The target is a thioesterase domain-containing protein from Faecalibacterium.

Target sequence: MQEQNIAQMLENPFMQYNHIEIVSVTSDSAVMSLDIRRDTTNIYGYVHGGAFFTMADCCAGLTARSDGRQYVTQNASVNFIHNVKAGHLTARGRTVSRRRHICVVAVEITDETDTLLFSSTFSMYCISAES

Starting minibinder: MPEYDLDSPEDIAALLAFIAAELEKTDLTKGSALRFKIKATDIPDYGIYRFKGPDGKTYYAIIEPDDGSDEADVIARRLN

The predicted pose of the binder on its target:
């Protein structure tokens, strides 16, 4: 494993800006966390839908990149299931299918009590694959 | 000797706590690595774990299978 590639993967400026932290990356799996802050919430004090999506998209990308290749998001289907006003969020990504150009990743976000808040499926397009 | 189940969140937490204690003893400098082996089950092809050390700095640990089937190599480095 190339250490400089690992540091790049772990120091994503967009994740840092959004206060999304990487917990772990393993083969075909990733875990991320976020502590809910005032700027994480919408005008009603619930976690913003955009915060859920951003966290899930970062997690899907990290899961896909676990094979050492580079990916961009091609599309996603999302479900906003339940919401909270405070606490700690955990995103868990797992690979559903991996092909030469497309990696399908499922991402779920839960709160501290393991209540499912958000579910999604992402299609990640490999931009480093040779034709 | 302790044996970690790398599918167990509790065992991962225990392993990271052990690494953090070793980092306190070592005072690892940027660019250097703490390296050792563990006995483990459910060893992934690789695993990268990000955590804070006792010094408030951020570290990552890489866990990979060793040639001996029930062992994993652990490499910890400073991220910042």

All structures and effects described here come from computation, not from experiment.

## Variant 1: R77→K

Variant R77→K, modelled against the target, shows essentially no change in affinity. On the binder's fourth strand, R77 lies against target E3 and forms a salt bridge with it. Lysine keeps the positive charge and both interactions, so either basic residue seems to serve. Binder Y46 loses its backbone hydrogen bond to target S27 at no evident cost. The starting design remains the best so far.

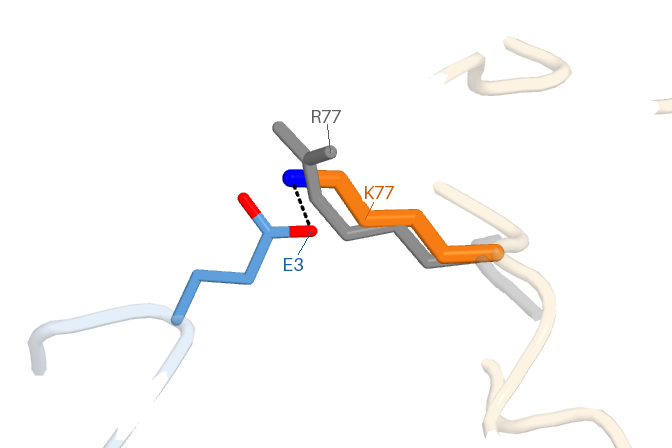
R77→K beside target E3, with the old side chain in gray, the new one in orange and the target in blue. Here and below, any dashes link polar atoms that lie close in one sampled model; the description keeps to bonds found in a majority of the models.

## Variant 2: D45→L and G47→I

D45→L with G47→I versus the best design so far: predicted binding favors the existing design by a wide margin. Binder D45, in a loop, only grazes target S27, and G47, on the second strand, has little contact with target V25 and T26. The variant has no reliable pose. A branched side chain in place of glycine might crowd the neighboring strand pairing, but neither substitution is tested alone.

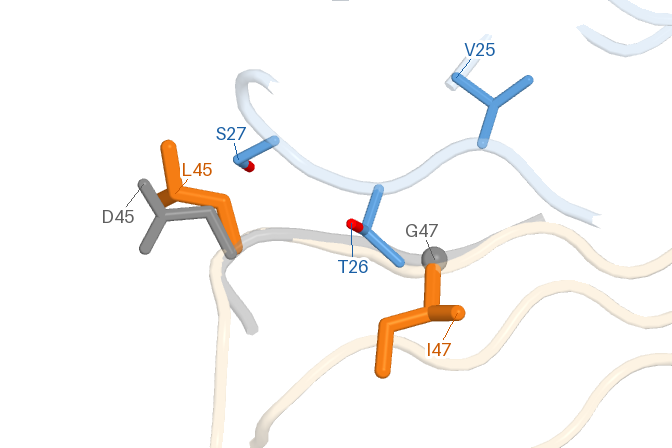
D45→L and G47→I laid onto the earlier design's pose, with target V25, T26 and S27.

## Variant 3: R50→H and Y60→T

Here's what R50→H and Y60→T do to this binder: they sharply lower its predicted affinity. R50, on the second strand, makes a salt bridge with target E21, touches I22 and pairs backbones with V23. Binder Y60, on the third strand, covers target I6 and L10. The variant cannot be placed with confidence. Histidine is shorter and mostly uncharged, and threonine is much smaller than tyrosine, so both charge pairing and hydrophobic cover may suffer.

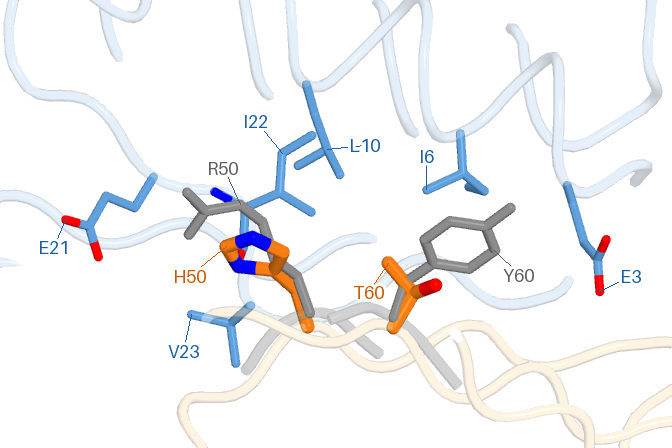
R50→H and Y60→T, with target I6, L10 and E21 to V23.

## Variant 4: D42→L and A76→V

In the D42→L, A76→V variant, predicted recognition of the target is about equal to that of the best design so far. Neither loop position 42 nor fourth-strand position 76 holds a lasting target contact, before or after, so the added hydrophobic surface presumably has nothing to meet. Contacts elsewhere come and go without a net benefit, and the substitutions are not kept.

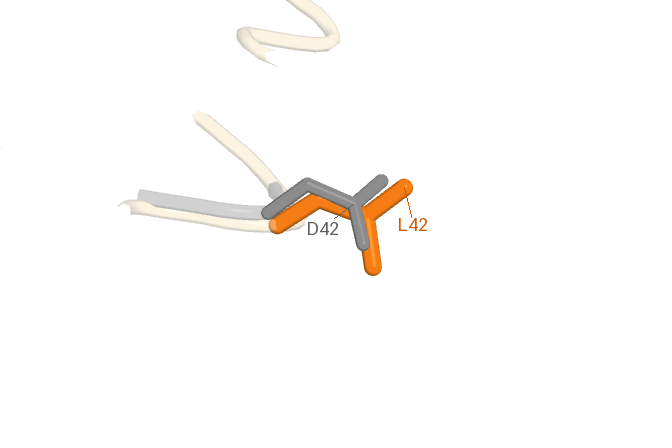
D42→L, with the old binder laid onto the new pose and no target residue near enough to draw.

## Variant 5: Y46→H and L79→M

With Y46→H and L79→M, the binder is expected to bind the target less readily. Both positions sit in loops. Y46 rests on target S66 and hydrogen bonds to the backbones of S27 and S66, while L79 lies against A7, L10 and E11 on a target helix. No dependable pose emerges. A smaller, more polar ring and a more flexible chain could each loosen the packing.

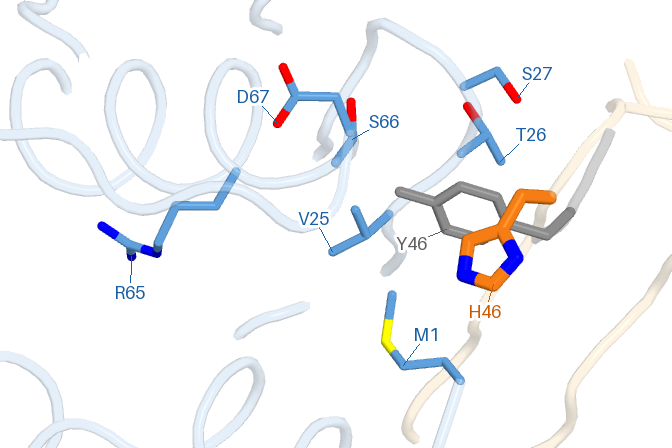
Y46→H, with target M1, V25 to S27 and R65 to D67.

## Variant 6: Y46→G and L79→A

Predicted binding after Y46→G and L79→A is weaker. Glycine removes the ring that meets target S66, and alanine leaves only a methyl group where leucine reaches target A7, L10 and E11. Lost packing is a reasonable guess, although the pose is too uncertain to confirm it or to say which position matters more.

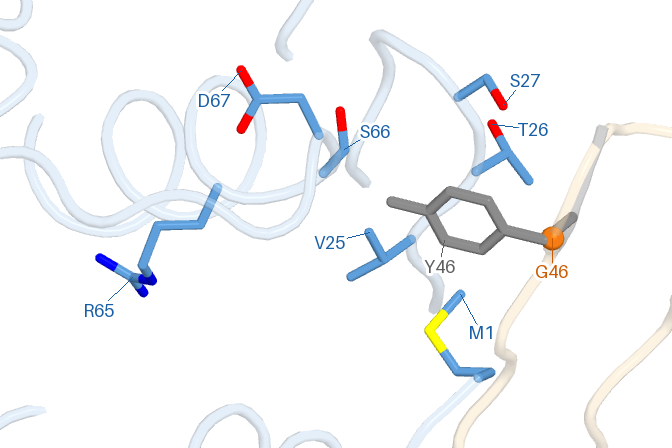
Y46→G laid onto the earlier design's pose, with target M1, V25 to S27 and R65 to D67.

## Variant 7: Y49→A and Y60→I

Modelled against the target, Y49→A with Y60→I gives a large loss in affinity. Binder Y49, on the second strand, leans on target S24, and Y60 covers target I6 and L10. There is no trustworthy pose for the variant. Both variants that replace Y60 fare very poorly, which suggests its ring matters, but each carries a second substitution.

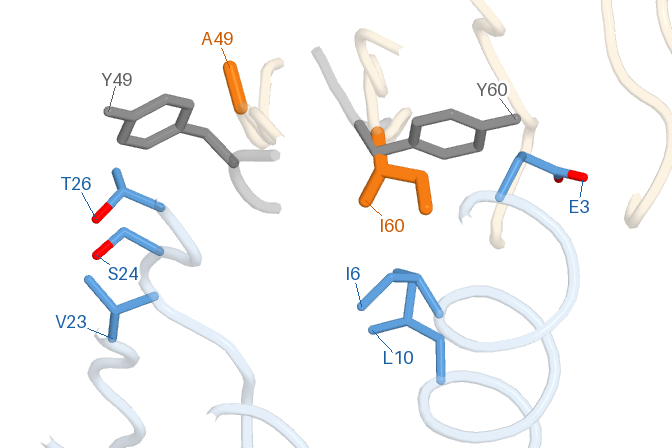
Y60→I and Y49→A, with target I6, L10, V23, S24 and T26.

## Variant 8: Y46→F and L79→F

Y46→F with L79→F versus the best design so far: the advantage in predicted binding goes to the variant. F46 gives up the tyrosine's hydrogen bonds, keeps target S66 and adds M1, V25 and T26, suggesting that this site suits a nonpolar ring. F79 retains target L10 and E11 but leaves A7.

Elsewhere, binder I48 gains target V25, and binder R50 gains packing with V23 and a hydrogen bond to S33. Those also appear in variant 4 without benefit, so they are unlikely to be the whole explanation. Both substitutions are carried forward and share the credit.

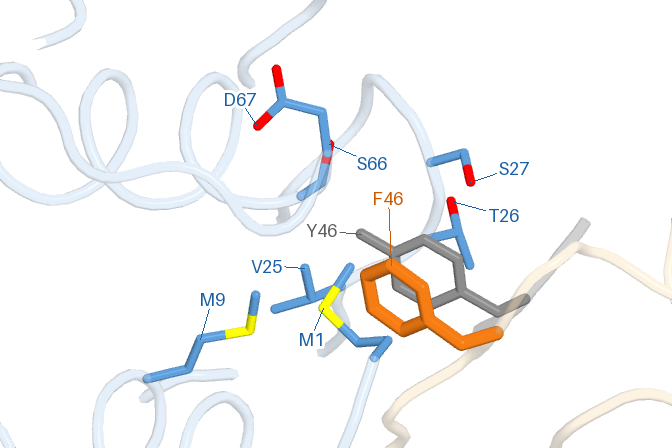
Y46→F, with target M1, M9, V25 to S27, S66 and D67.

## Variant 9: F46→R and I62→Y

Together, F46→R and I62→Y lower the computed affinity. Arginine merely brushes target I6 and V25 to S27, where phenylalanine nestles among M1, V25, T26 and S66. On the binder's third strand, Y62 trades isoleucine's contact with target I6 for packing against E3 and a hydrogen bond to its backbone. The new polar contacts, including a salt bridge from binder R50 to target E11, apparently do not repay the lost hydrophobic ones.

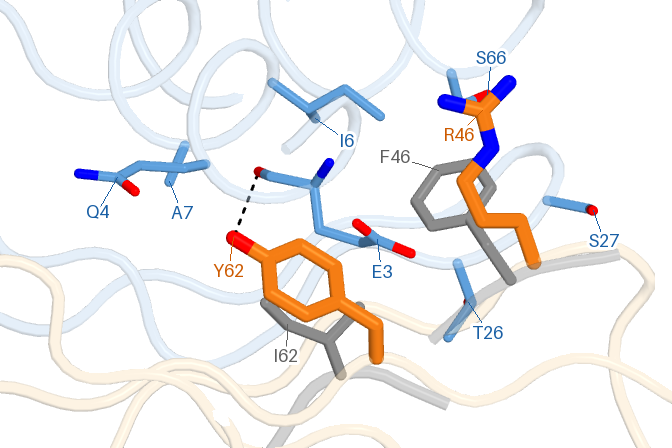
F46→R and I62→Y, with target E3, I6, T26, S27 and S66.

## Variant 10: F46→K

In the F46→K variant, predicted recognition of the target is far poorer than in the best design so far. Lysine touches target M1 and hydrogen bonds to its backbone, but abandons V25, T26 and S66. Binder I48 and R50 also lose contacts along the target strand. This substitution isolates position 46 and suggests that a flexible, charged chain cannot fill the space the ring occupies.

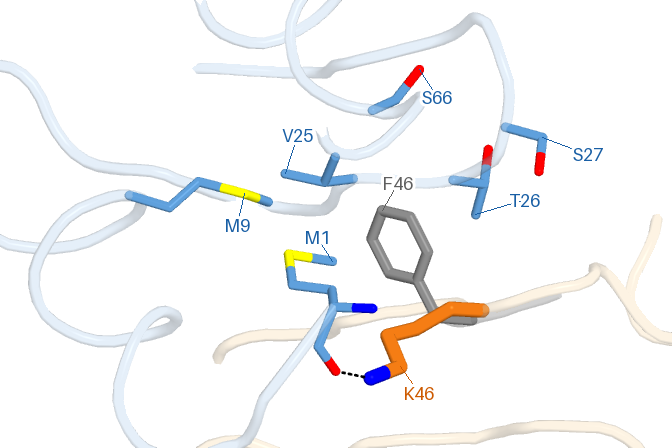
F46→K, with target M1, M9, V25 to S27 and S66.

## Variant 11: F79→T

Carrying F79→T, the binder is predicted to bind less readily. Phenylalanine lies against target L10 and E11, whereas threonine hardly reaches L10, probably because it is too short. Two other hydrogen bonds disappear, from binder R50 to target S33 and from binder Y60 to the backbone of target I22.

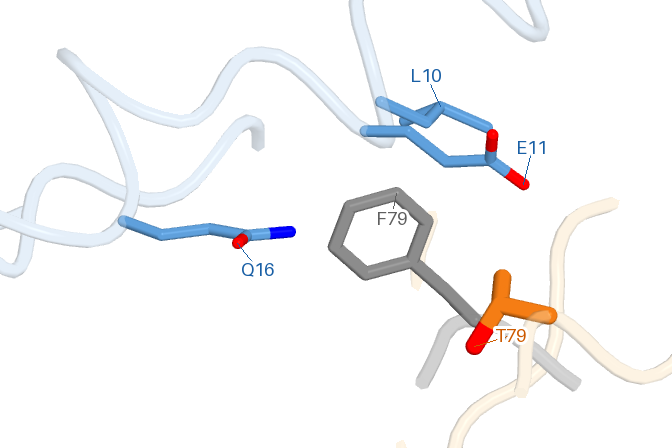
F79→T, with target L10, E11 and Q16.

## Variant 12: D45→W

Modelled binding after D45→W is stronger. Aspartate only skims target S27, while tryptophan spreads over target Q2, D67 and G68 and forms hydrogen bonds with Q2. The large indole seems to extend the interface onto surface that aspartate cannot reach. Next door, binder F46 exchanges target M1 and T26 for M9 and R65. Binder E64 picks up target Q2, and F79 lets go of target E11. W45 joins F46 and F79 in the best design so far.

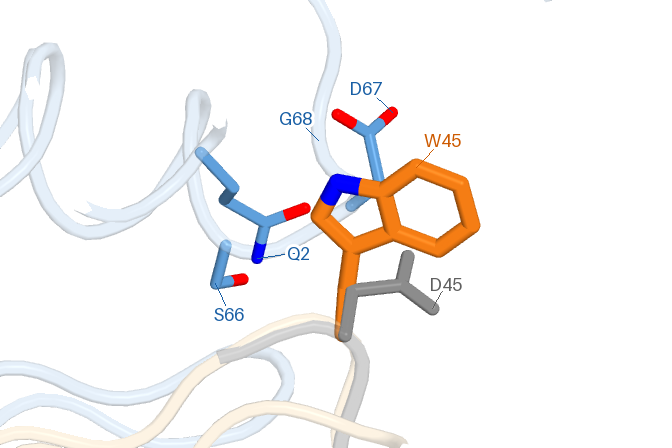
D45→W, with the old binder laid onto the new pose beside target Q2 and S66 to G68.

## Variant 13: E64→S

Variant E64→S shows a loss in computed affinity for the target. On the binder's third strand, E64 runs along target Q2, E3 and I6 and hydrogen bonds to the E3 backbone. Serine holds no stable target contact. With no salt bridge involved, the glutamate's reach probably matters more than its charge.

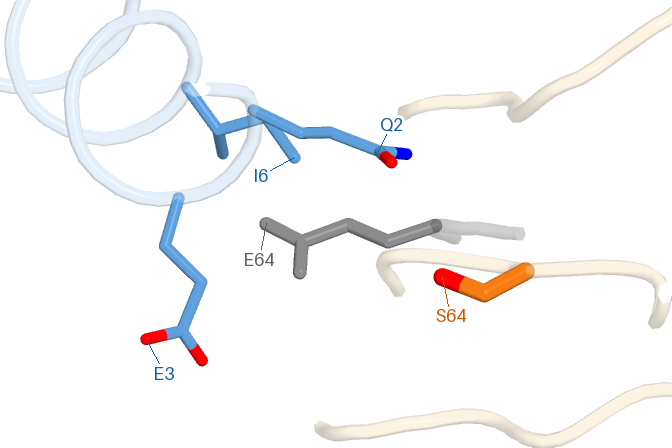
E64→S, with target Q2, E3 and I6.

## Variant 14: I48→V and E64→R

Set I48→V and E64→R against the best design so far, and predicted binding strongly favors the existing design. On the second strand, V48 keeps the backbone hydrogen bond and packing with target V25 but, being one carbon smaller, loses I6. R64 still touches target I6 but loses Q2 and E3. Binder F46 also slips away from target R65 and S66. The cost may come from several loosened contacts and cannot be pinned on either substitution.

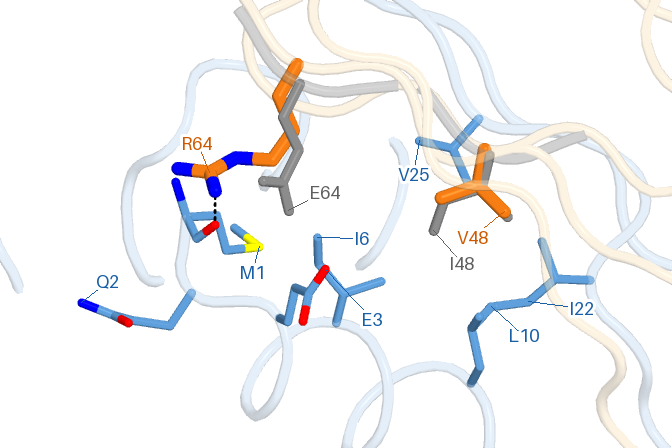
I48→V and E64→R, with target Q2, E3, I6, L10 and V25.

## Variant 15: R50→I and E64→D

Here's what R50→I and E64→D do: they greatly lower the predicted affinity. I50 finds hydrophobic partners in target L10 and I22, but the E21 salt bridge, the V23 backbone pairing and the S33 hydrogen bond all go. D64 keeps its charge yet makes no persistent contact, again pointing to length. The binder also shifts on the target, with W45 and F46 losing some packing.

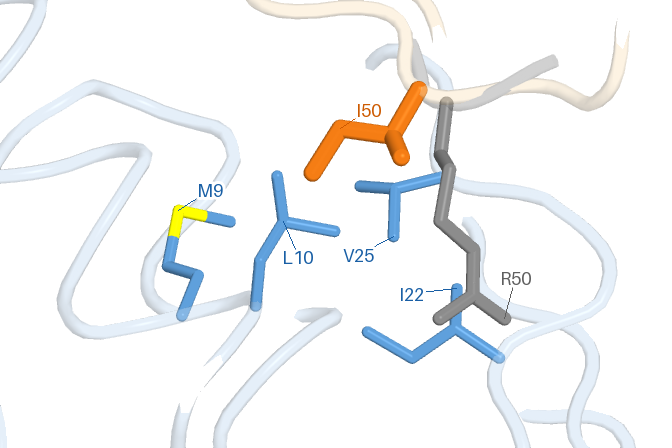
R50→I, with the old binder laid onto the new pose beside target M9, L10, I22 and V25.

## Variant 16: E64→L and F79→R

In the E64→L, F79→R variant, predicted recognition of the target improves over the best design so far. L64 gives up the hydrogen bond to the target E3 backbone and sits against M1 and E3, perhaps also relieving repulsion between the two glutamates. By this stage F79 has only glancing contact with target L10 and E21, so there is little packing to lose, and R79 forms a salt bridge with E21. Either substitution could be responsible, and both are kept.

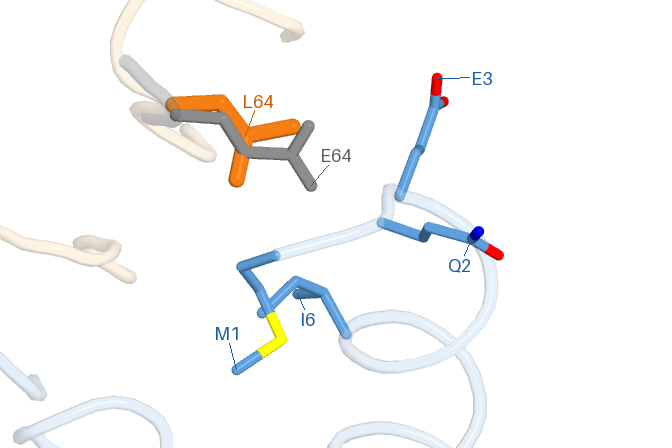
E64→L, with target M1, Q2, E3 and I6.

## What this target wants from a binder

The best design overall is variant 16, carrying D45→W, Y46→F, E64→L and L79→R relative to the start. Its predicted binding is far better than the starting design's, and its interface is modelled with confidence.

Final sequence: MPEYDLDSPEDIAALLAFIAAELEKTDLTKGSALRFKIKATDIPWFGIYRFKGPDGKTYYAIILPDDGSDEADVIARRRN

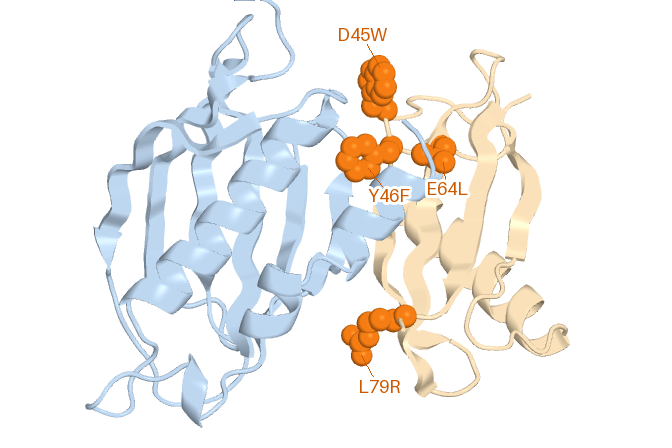
The final complex, with the target in pale blue, the binder in pale orange and side chains that differ from the start as orange spheres.

The predictions favor a binder strand that pairs with target V23 and V25 through R50 and I48, with Y49 against target S24. Arginine at 50 also engages target E21 and S33. Bulky hydrophobic side chains at binder 48, 60 and 62 cover I6 and L10 on the target helix. In the adjoining binder loop, aromatic rings are favored: tryptophan at 45 over target D67 and G68, and phenylalanine at 46 among target M1, I6, M9, V25, R65 and S66.

Toward the edges, the favored combination is leucine at 64, reaching target M1 and E3, with arginine at 79 facing target E21. The clearest things to avoid are a positive charge at 46 and short polar side chains at 64 or 79. The predictions also discourage adding bulk at G47, shrinking I48 or replacing Y49, R50, Y60 or I62, although that evidence comes only from paired substitutions.